# Mutations at the interface of a nanobody and an ANTAR domain-containing protein

## The starting design

The starting design is a 116-residue nanobody (VHH) modelled against an ANTAR domain-containing protein from Actinomycetota, whose sequence here may represent a single domain. All structures and binding outcomes described below come from computation, not measurement.

Target sequence: MANPGRLQRQALTAVERSIEALGRGDPVSARMAIATALDRDQTGIYVGMADAVDLAAGMLEREEPVSDEAWSHLADAVGPGPLQALVEAVRH

Starting nanobody: QVQLVESGGGLVQPGGRLRLSCAASGFTSTPLNYQWYRQSPGTERELVAAISGYLGRTDYGDSVKGRFTISRDNAKTTVYLEMNSLKPEDTATYYCSAYHGGETYWGRGTQVTVSS

The predicted pose of the binder on its target:
Amino acid sequence: MANPGRLQRQALTAVERSIEALGRGDPVSARMAIATALDRDQTGIYVGMADAVDLAAGMLEREEPVSDEAWSHLADAVGPGPLQALVEAVRH
Amino acid sequence: QVQLVESGGGLVQPGGRLRLSCAASGFTSTPLNYQWYRQSPGTERELVAAISGYLGRTDYGDSVKGRFTISRDNAKTTVYLEMNSLKPEDTATYYCSAYHGGETYWGRGTQVTVSS
Repeated sequence: MANPGRLQRQALTAVERSIEALGRGDPVSARMAIATALDRDQTGIYVGMADAVDLAAGMLEREEPVSDEAWSHLADAVGPGPLQALVEAVRH
Repeated sequence: QVQLVESGGGLVQPGGRLRLSCAASGFTSTPLNYQWYRQSPGTERELVAAISGYLGRTDYGDSVKGRFTISRDNAKTTVYLEMNSLKPEDTATYYCSAYHGGETYWGRGTQVTVSS
């Protein structure tokens, strides 16, 4: 039987992978990772992050860089802490 | 000054329906998501439904899938929970919440009671 804490930790890891994929310009991997995060998420907290990821991935799919506004939206979405530090690390 | 105010709770018979509303005010920008949670005495608060603030992506707790629908108005300041095929097990205090800037904000809750 799956441990709910383990599923939520898997969701967090998938969010991290999605952010990393955006940072390397890989919208396909970013969307796949966020879909995994949503599948594991027991809280509903990541549903809005998926919006931020979709916006950024869409820019990359149109061969545009992820805008400062899109990065800032994602940074605000994750809030202060390790995920925000990751967003800041990958955005440049 | 953030406020989330729930309404629409009440007493309803099994098989009935209710529509909950949550009015959000005081946010400087659209929250990342809105959620409905519920809690019965002696239990932990559990997710019922979530909707993303920007694109309207939804998610549901397993026990309510196919029966409940979360939605929002065009201004994205009112969130709804349409509850159909209600069961006694749905009896709980329902809380609206919003996730914005890494923090979760809560309403005071509205009571839903499903009983014959």

Residues are numbered sequentially along each chain, without an antibody numbering scheme. In CDR2, S52 and the backbone of L55 hydrogen-bond to target D51, while R57 forms salt bridges with target D51 and D54. In CDR1, L32 rests against target G48 and A77, and N33 lies on target V47 and hydrogen-bonds to the backbone of G48. Framework residues Y37 and L47 meet target T43, and Y99 in CDR3 packs against target I45.

Each candidate carries one nanobody mutation and is compared with the baseline, the best design up to that point.

## Y54G

Y54G, in CDR2, is expected to enhance affinity. The tyrosine only grazes target D51, whereas the glycine hydrogen-bonds to it through the backbone, and nanobody Q35 gains contact with target G44. Glycine's flexibility probably lets the loop turn its backbone toward the carboxylate. This candidate becomes the baseline.

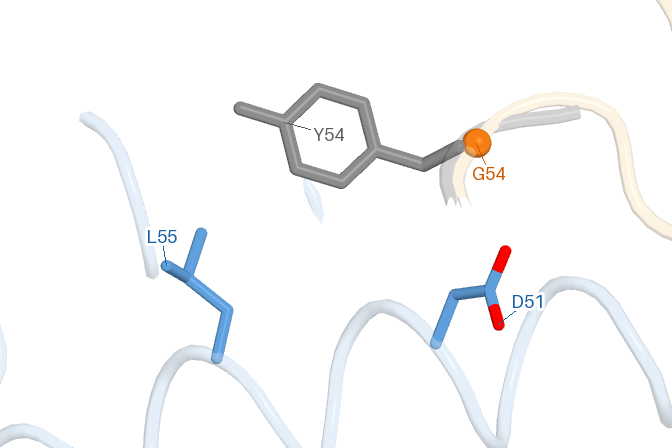
Y54G beside target D51 and L55, with the old side chain gray, the new one orange and target residues blue. The close-ups each come from a single predicted structure, whose polar contacts are dashed; a bond that most other predictions lack is treated as absent in the text.

## A50D

With A50D in CDR2, predicted binding is much weaker. The alanine sits against target G44 and V47, but the aspartate candidate cannot be placed with confidence. A carboxylate would probably shed water here without finding a compensating partner.

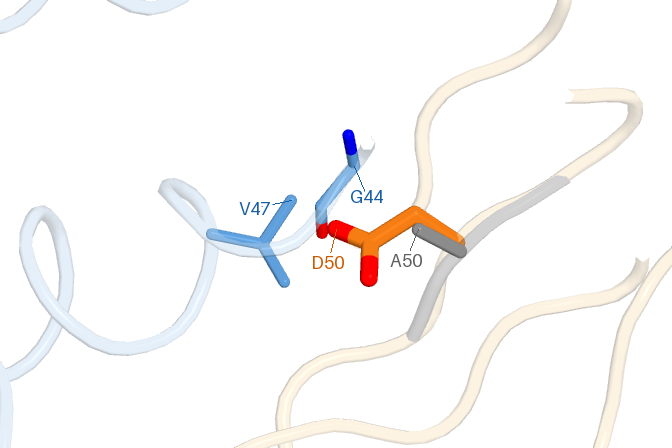
A50D laid onto the earlier design's pose, with target G44 and V47.

## G54K

G54K is expected to reduce affinity. The lysine reaches the target's L55, but the backbone hydrogen bond to target D51 disappears. Despite the acidic residues nearby, no salt bridge forms to replace it.

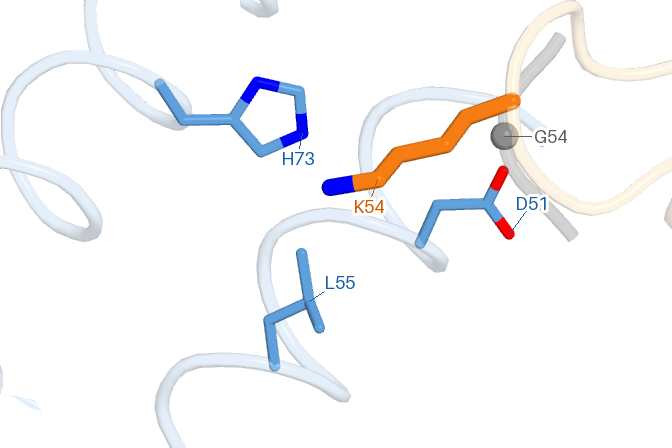
G54K with target D51, L55 and H73.

## G54N

Predicted binding is weaker with G54N. Asparagine merely brushes target D51 and H73, again without the backbone bond. Tyrosine, lysine and asparagine all lack this interaction, which suggests that it depends on the conformational freedom of glycine.

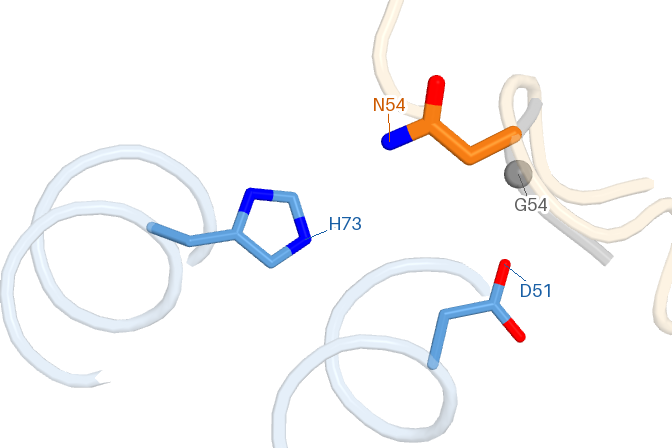
G54N with target D51 and H73.

## Y99D

In CDR3, Y99D is expected to reduce affinity sharply. The tyrosine packs against target I45, while the aspartate candidate has no reliable pose. A short, charged side chain is probably a poor cover for this hydrophobic residue.

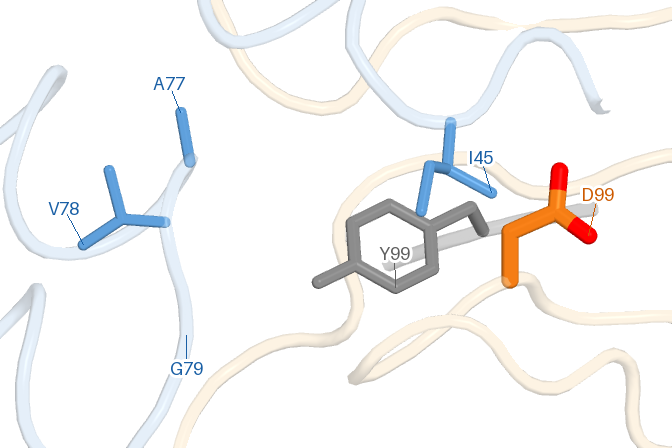
Y99D with target I45, A77, V78 and G79.

## R57L

R57L, in CDR2, makes predicted binding far weaker. Arginine does two jobs, lying along target V47 and A50 and pairing its charge with target D51 and D54. Leucine can offer only nonpolar contact, and the lost salt bridges may explain why no dependable complex emerges.

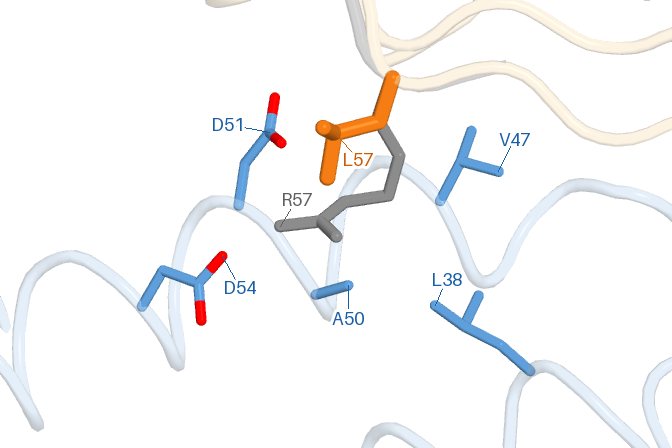
R57L laid onto the earlier design's pose, with target L38, V47, A50, D51 and D54.

## Y99W

The Y99W candidate has weaker predicted binding. Tryptophan gives up the packing on target I45 and only skims target A77. Nanobody Q35 also loses contact with target G44, as does nanobody R57 with target V47, so the larger ring appears to disturb the fit beyond its own site.

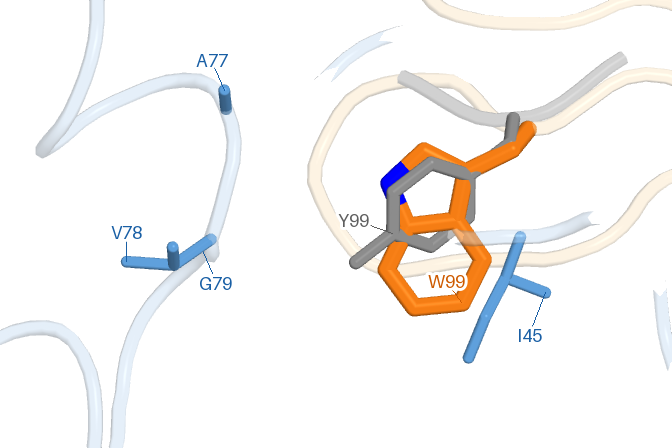
Y99W with target I45, A77, V78 and G79.

## S52H

A large reduction in affinity is expected from S52H in CDR2. Serine fits against target V47 while hydrogen-bonding to target D51. No convincing pose is found with histidine, whose ring is probably too bulky for this position.

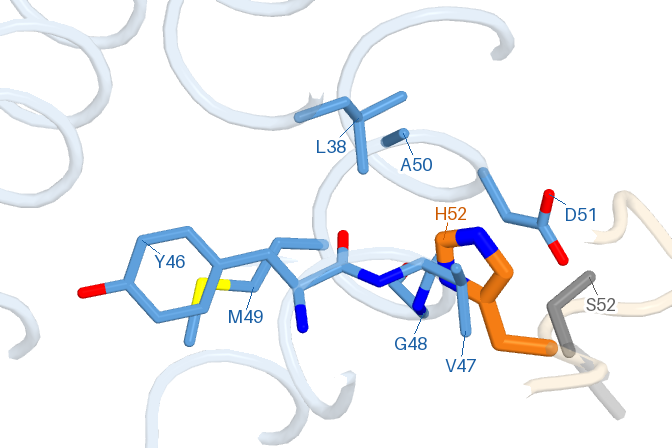
S52H laid onto the earlier design's pose, with target L38, Y46, V47, G48, M49, A50 and D51.

## G101F

For G101F in CDR3, predicted binding is much weaker. The glycine makes only glancing contact with target G79 and P80, yet the phenylalanine candidate has no trustworthy pose. The contacts do not explain this, although crowding or a changed loop shape is plausible.

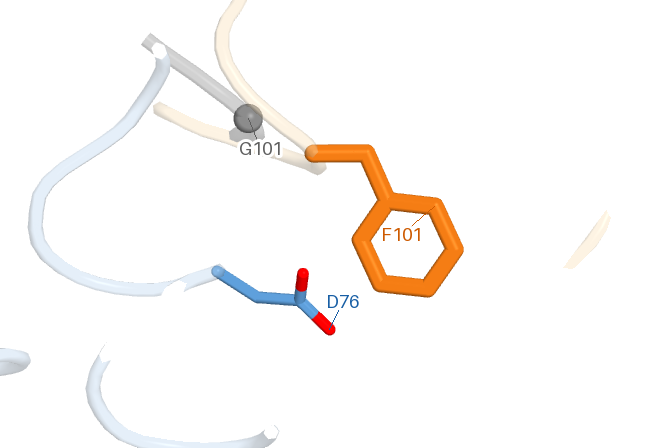
G101F laid onto the earlier design's pose, with target D76.

## N33S

N33S, in CDR1, is expected to enhance affinity. In the current baseline, the asparagine retains only a faint contact with target G48. Serine lightly touches target G44, I45, V47 and G48, and nanobody Q35 gains a hydrogen bond to the backbone of G44. The smaller side chain may let its neighbor settle closer. The baseline now carries Y54G and N33S.

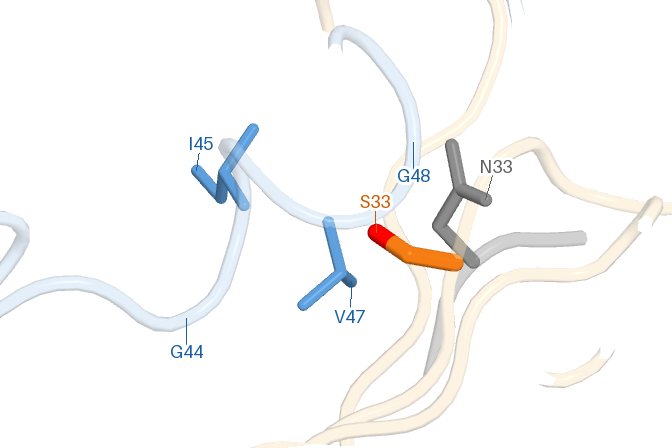
N33S with target G44, I45, V47 and G48.

## T58F

Predicted binding is weaker after T58F in CDR2. Threonine and phenylalanine both make minimal contact with target V47, so the ring adds no real packing. Nanobody Y99 gains a hydrogen bond to the backbone of target V78, leaving the decline unexplained by the contacts.

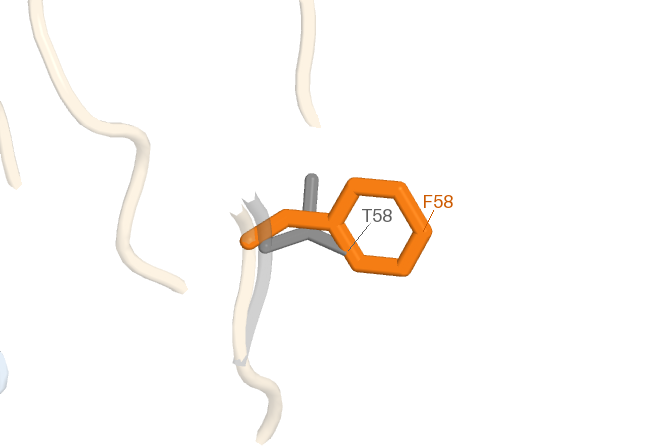
T58F, with no target residue close enough to be drawn.

## R57Y

R57Y is expected to reduce affinity. Tyrosine packs against target A50, D51 and D54 and hydrogen-bonds to D54, but the salt bridges and the contact with target V47 are gone. Elsewhere, nanobody L55 gains contact with target D54, and nanobody L32 loses target G48. Polar bonding may explain why tyrosine fares better than leucine, though neither supplies arginine's charge.

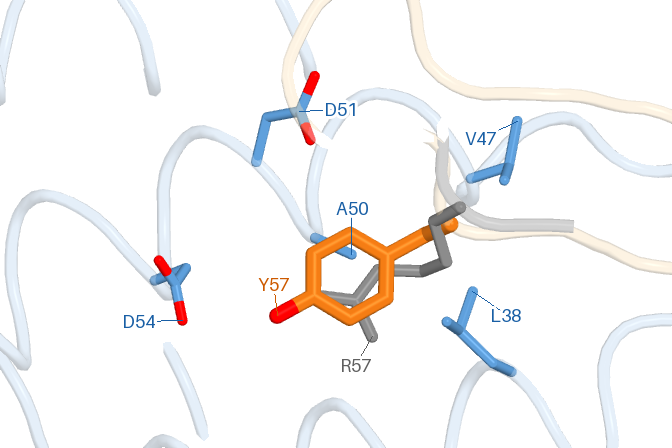
R57Y with target L38, V47, A50, D51 and D54.

## S52R

With S52R, predicted binding is far weaker, and the complex cannot be modelled confidently. Arginine could in principle pair with target D51, the serine's hydrogen-bond partner. Taken with histidine, however, the result suggests that limited space beside target V47 outweighs charge complementarity.

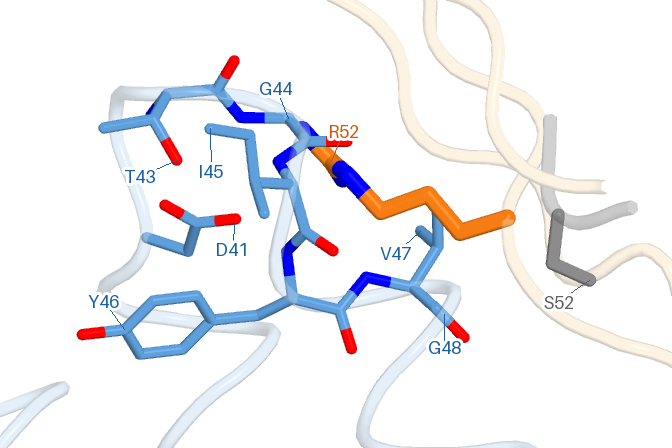
S52R laid onto the earlier design's pose, with target D41, T43, G44, I45, Y46, V47 and G48.

## A50G

A50G is expected to reduce affinity. Without the methyl group, packing against target G44 and V47 fades to a light touch. The position seems to need a small nonpolar filler, which neither glycine nor aspartate provides.

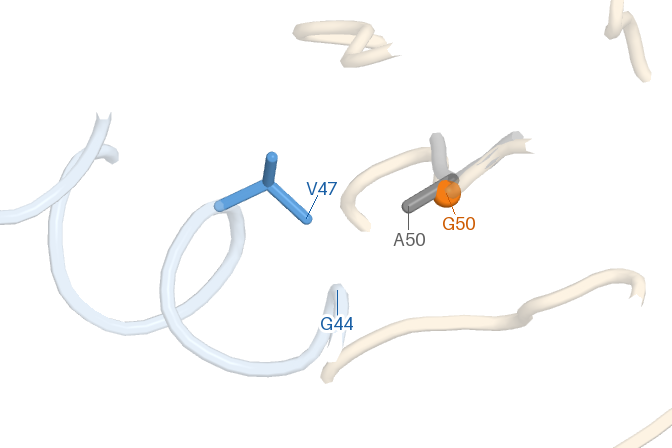
A50G with target G44 and V47.

## Y99I

Y99I gives weaker predicted binding. Isoleucine keeps the contact with target I45, but nanobody Q35 no longer packs against target G44. Hydrophobicity alone appears insufficient, and tyrosine's shape may support the surrounding interface better than any of its replacements.

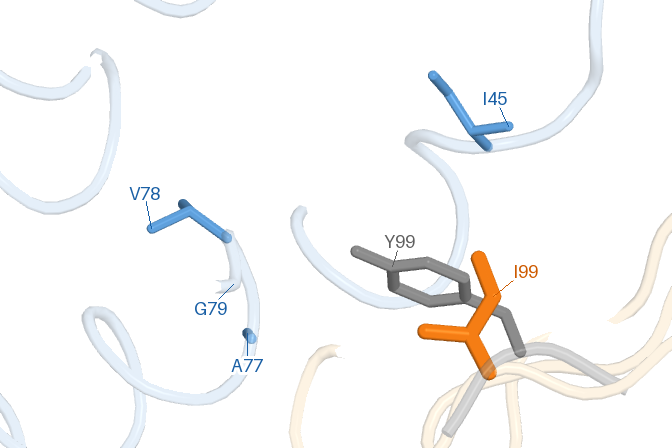
Y99I with target I45, A77, V78 and G79.

## L32H

Predicted binding is stronger with L32H in CDR1. Leucine contacts target G48 and A77, whereas histidine keeps A77 and shifts toward target D76. Its polar ring may suit this acidic edge better. Nanobody Y99 also gains a hydrogen bond to the backbone of target V78, although T58F shows that this bond does not guarantee improvement. L32H joins the baseline.

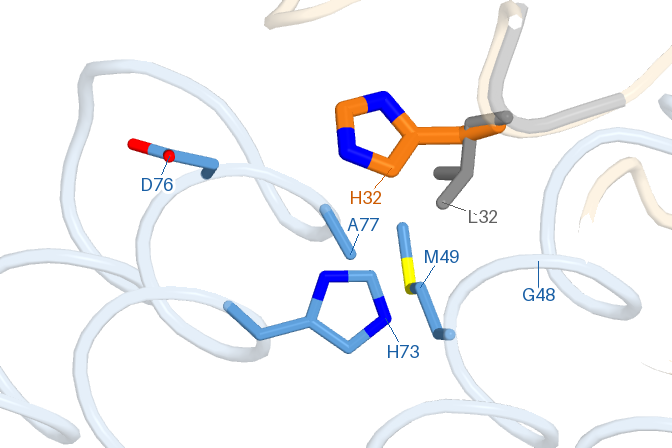
L32H with target G48, M49, H73, D76 and A77.

## G102Q

G102Q, in CDR3, is expected to reduce affinity. Where glycine just reaches target G79 and P80, glutamine packs against both and hydrogen-bonds to target D76. Nanobody H32 also bonds to D76, and nanobody L55 meets target D54, but Y99 loses its bond to the backbone of target V78. That loss or strain in the loop may outweigh the additions, though the contacts do not settle the matter.

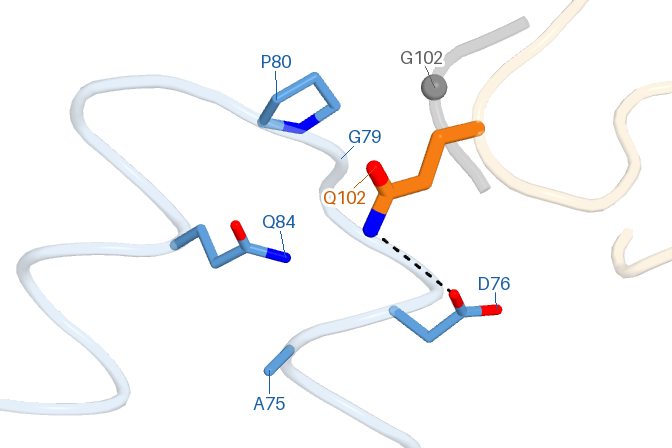
G102Q with target A75, D76, G79, P80 and Q84.

## The design with Y54G, N33S and L32H

The best design combines Y54G, N33S and L32H. Its interface is modelled with confidence, and its predicted binding is far stronger than that of the starting nanobody.

Final nanobody: QVQLVESGGGLVQPGGRLRLSCAASGFTSTPHSYQWYRQSPGTERELVAAISGGLGRTDYGDSVKGRFTISRDNAKTTVYLEMNSLKPEDTATYYCSAYHGGETYWGRGTQVTVSS

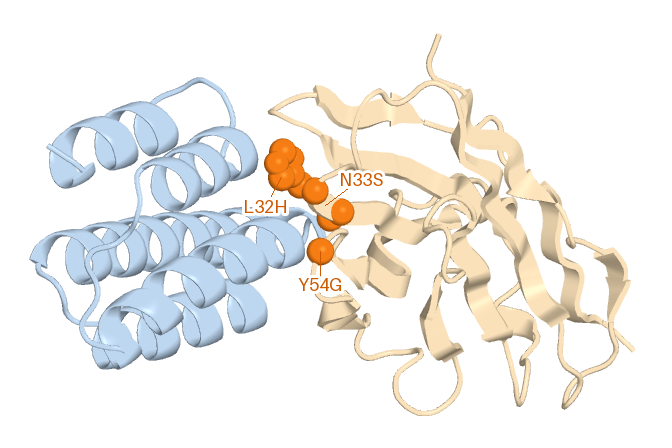
The whole final complex, with the target pale blue, the nanobody pale orange and side chains that differ from the start as orange spheres.

## What the target asks of a binder

At target D51 and D54, the predictions favor a long, positively charged side chain, nanobody R57. It works alongside hydrogen bonds to D51 from the small S52 and the backbone of G54 and L55, with glycine preferred at position 54.

Along target T43 to G48, they favor a close fit: alanine at nanobody position 50, serine at 33, and tyrosine at 99, which covers target I45 and bonds to the backbone of V78. Nanobody Q35 and Y37 bond to the target backbone here and L47 adds packing, although these three are untested by mutation. Beside target D76 and A77, histidine is preferred to leucine at nanobody position 32.

The predictions argue most strongly against aspartate at nanobody positions 50 and 99, bulk at 52 and 101, and a purely nonpolar residue at 57. They also favor retaining T58 and G102. Additional contacts do not reliably strengthen predicted binding, and a smaller side chain can help when it allows better hydrogen bonding nearby.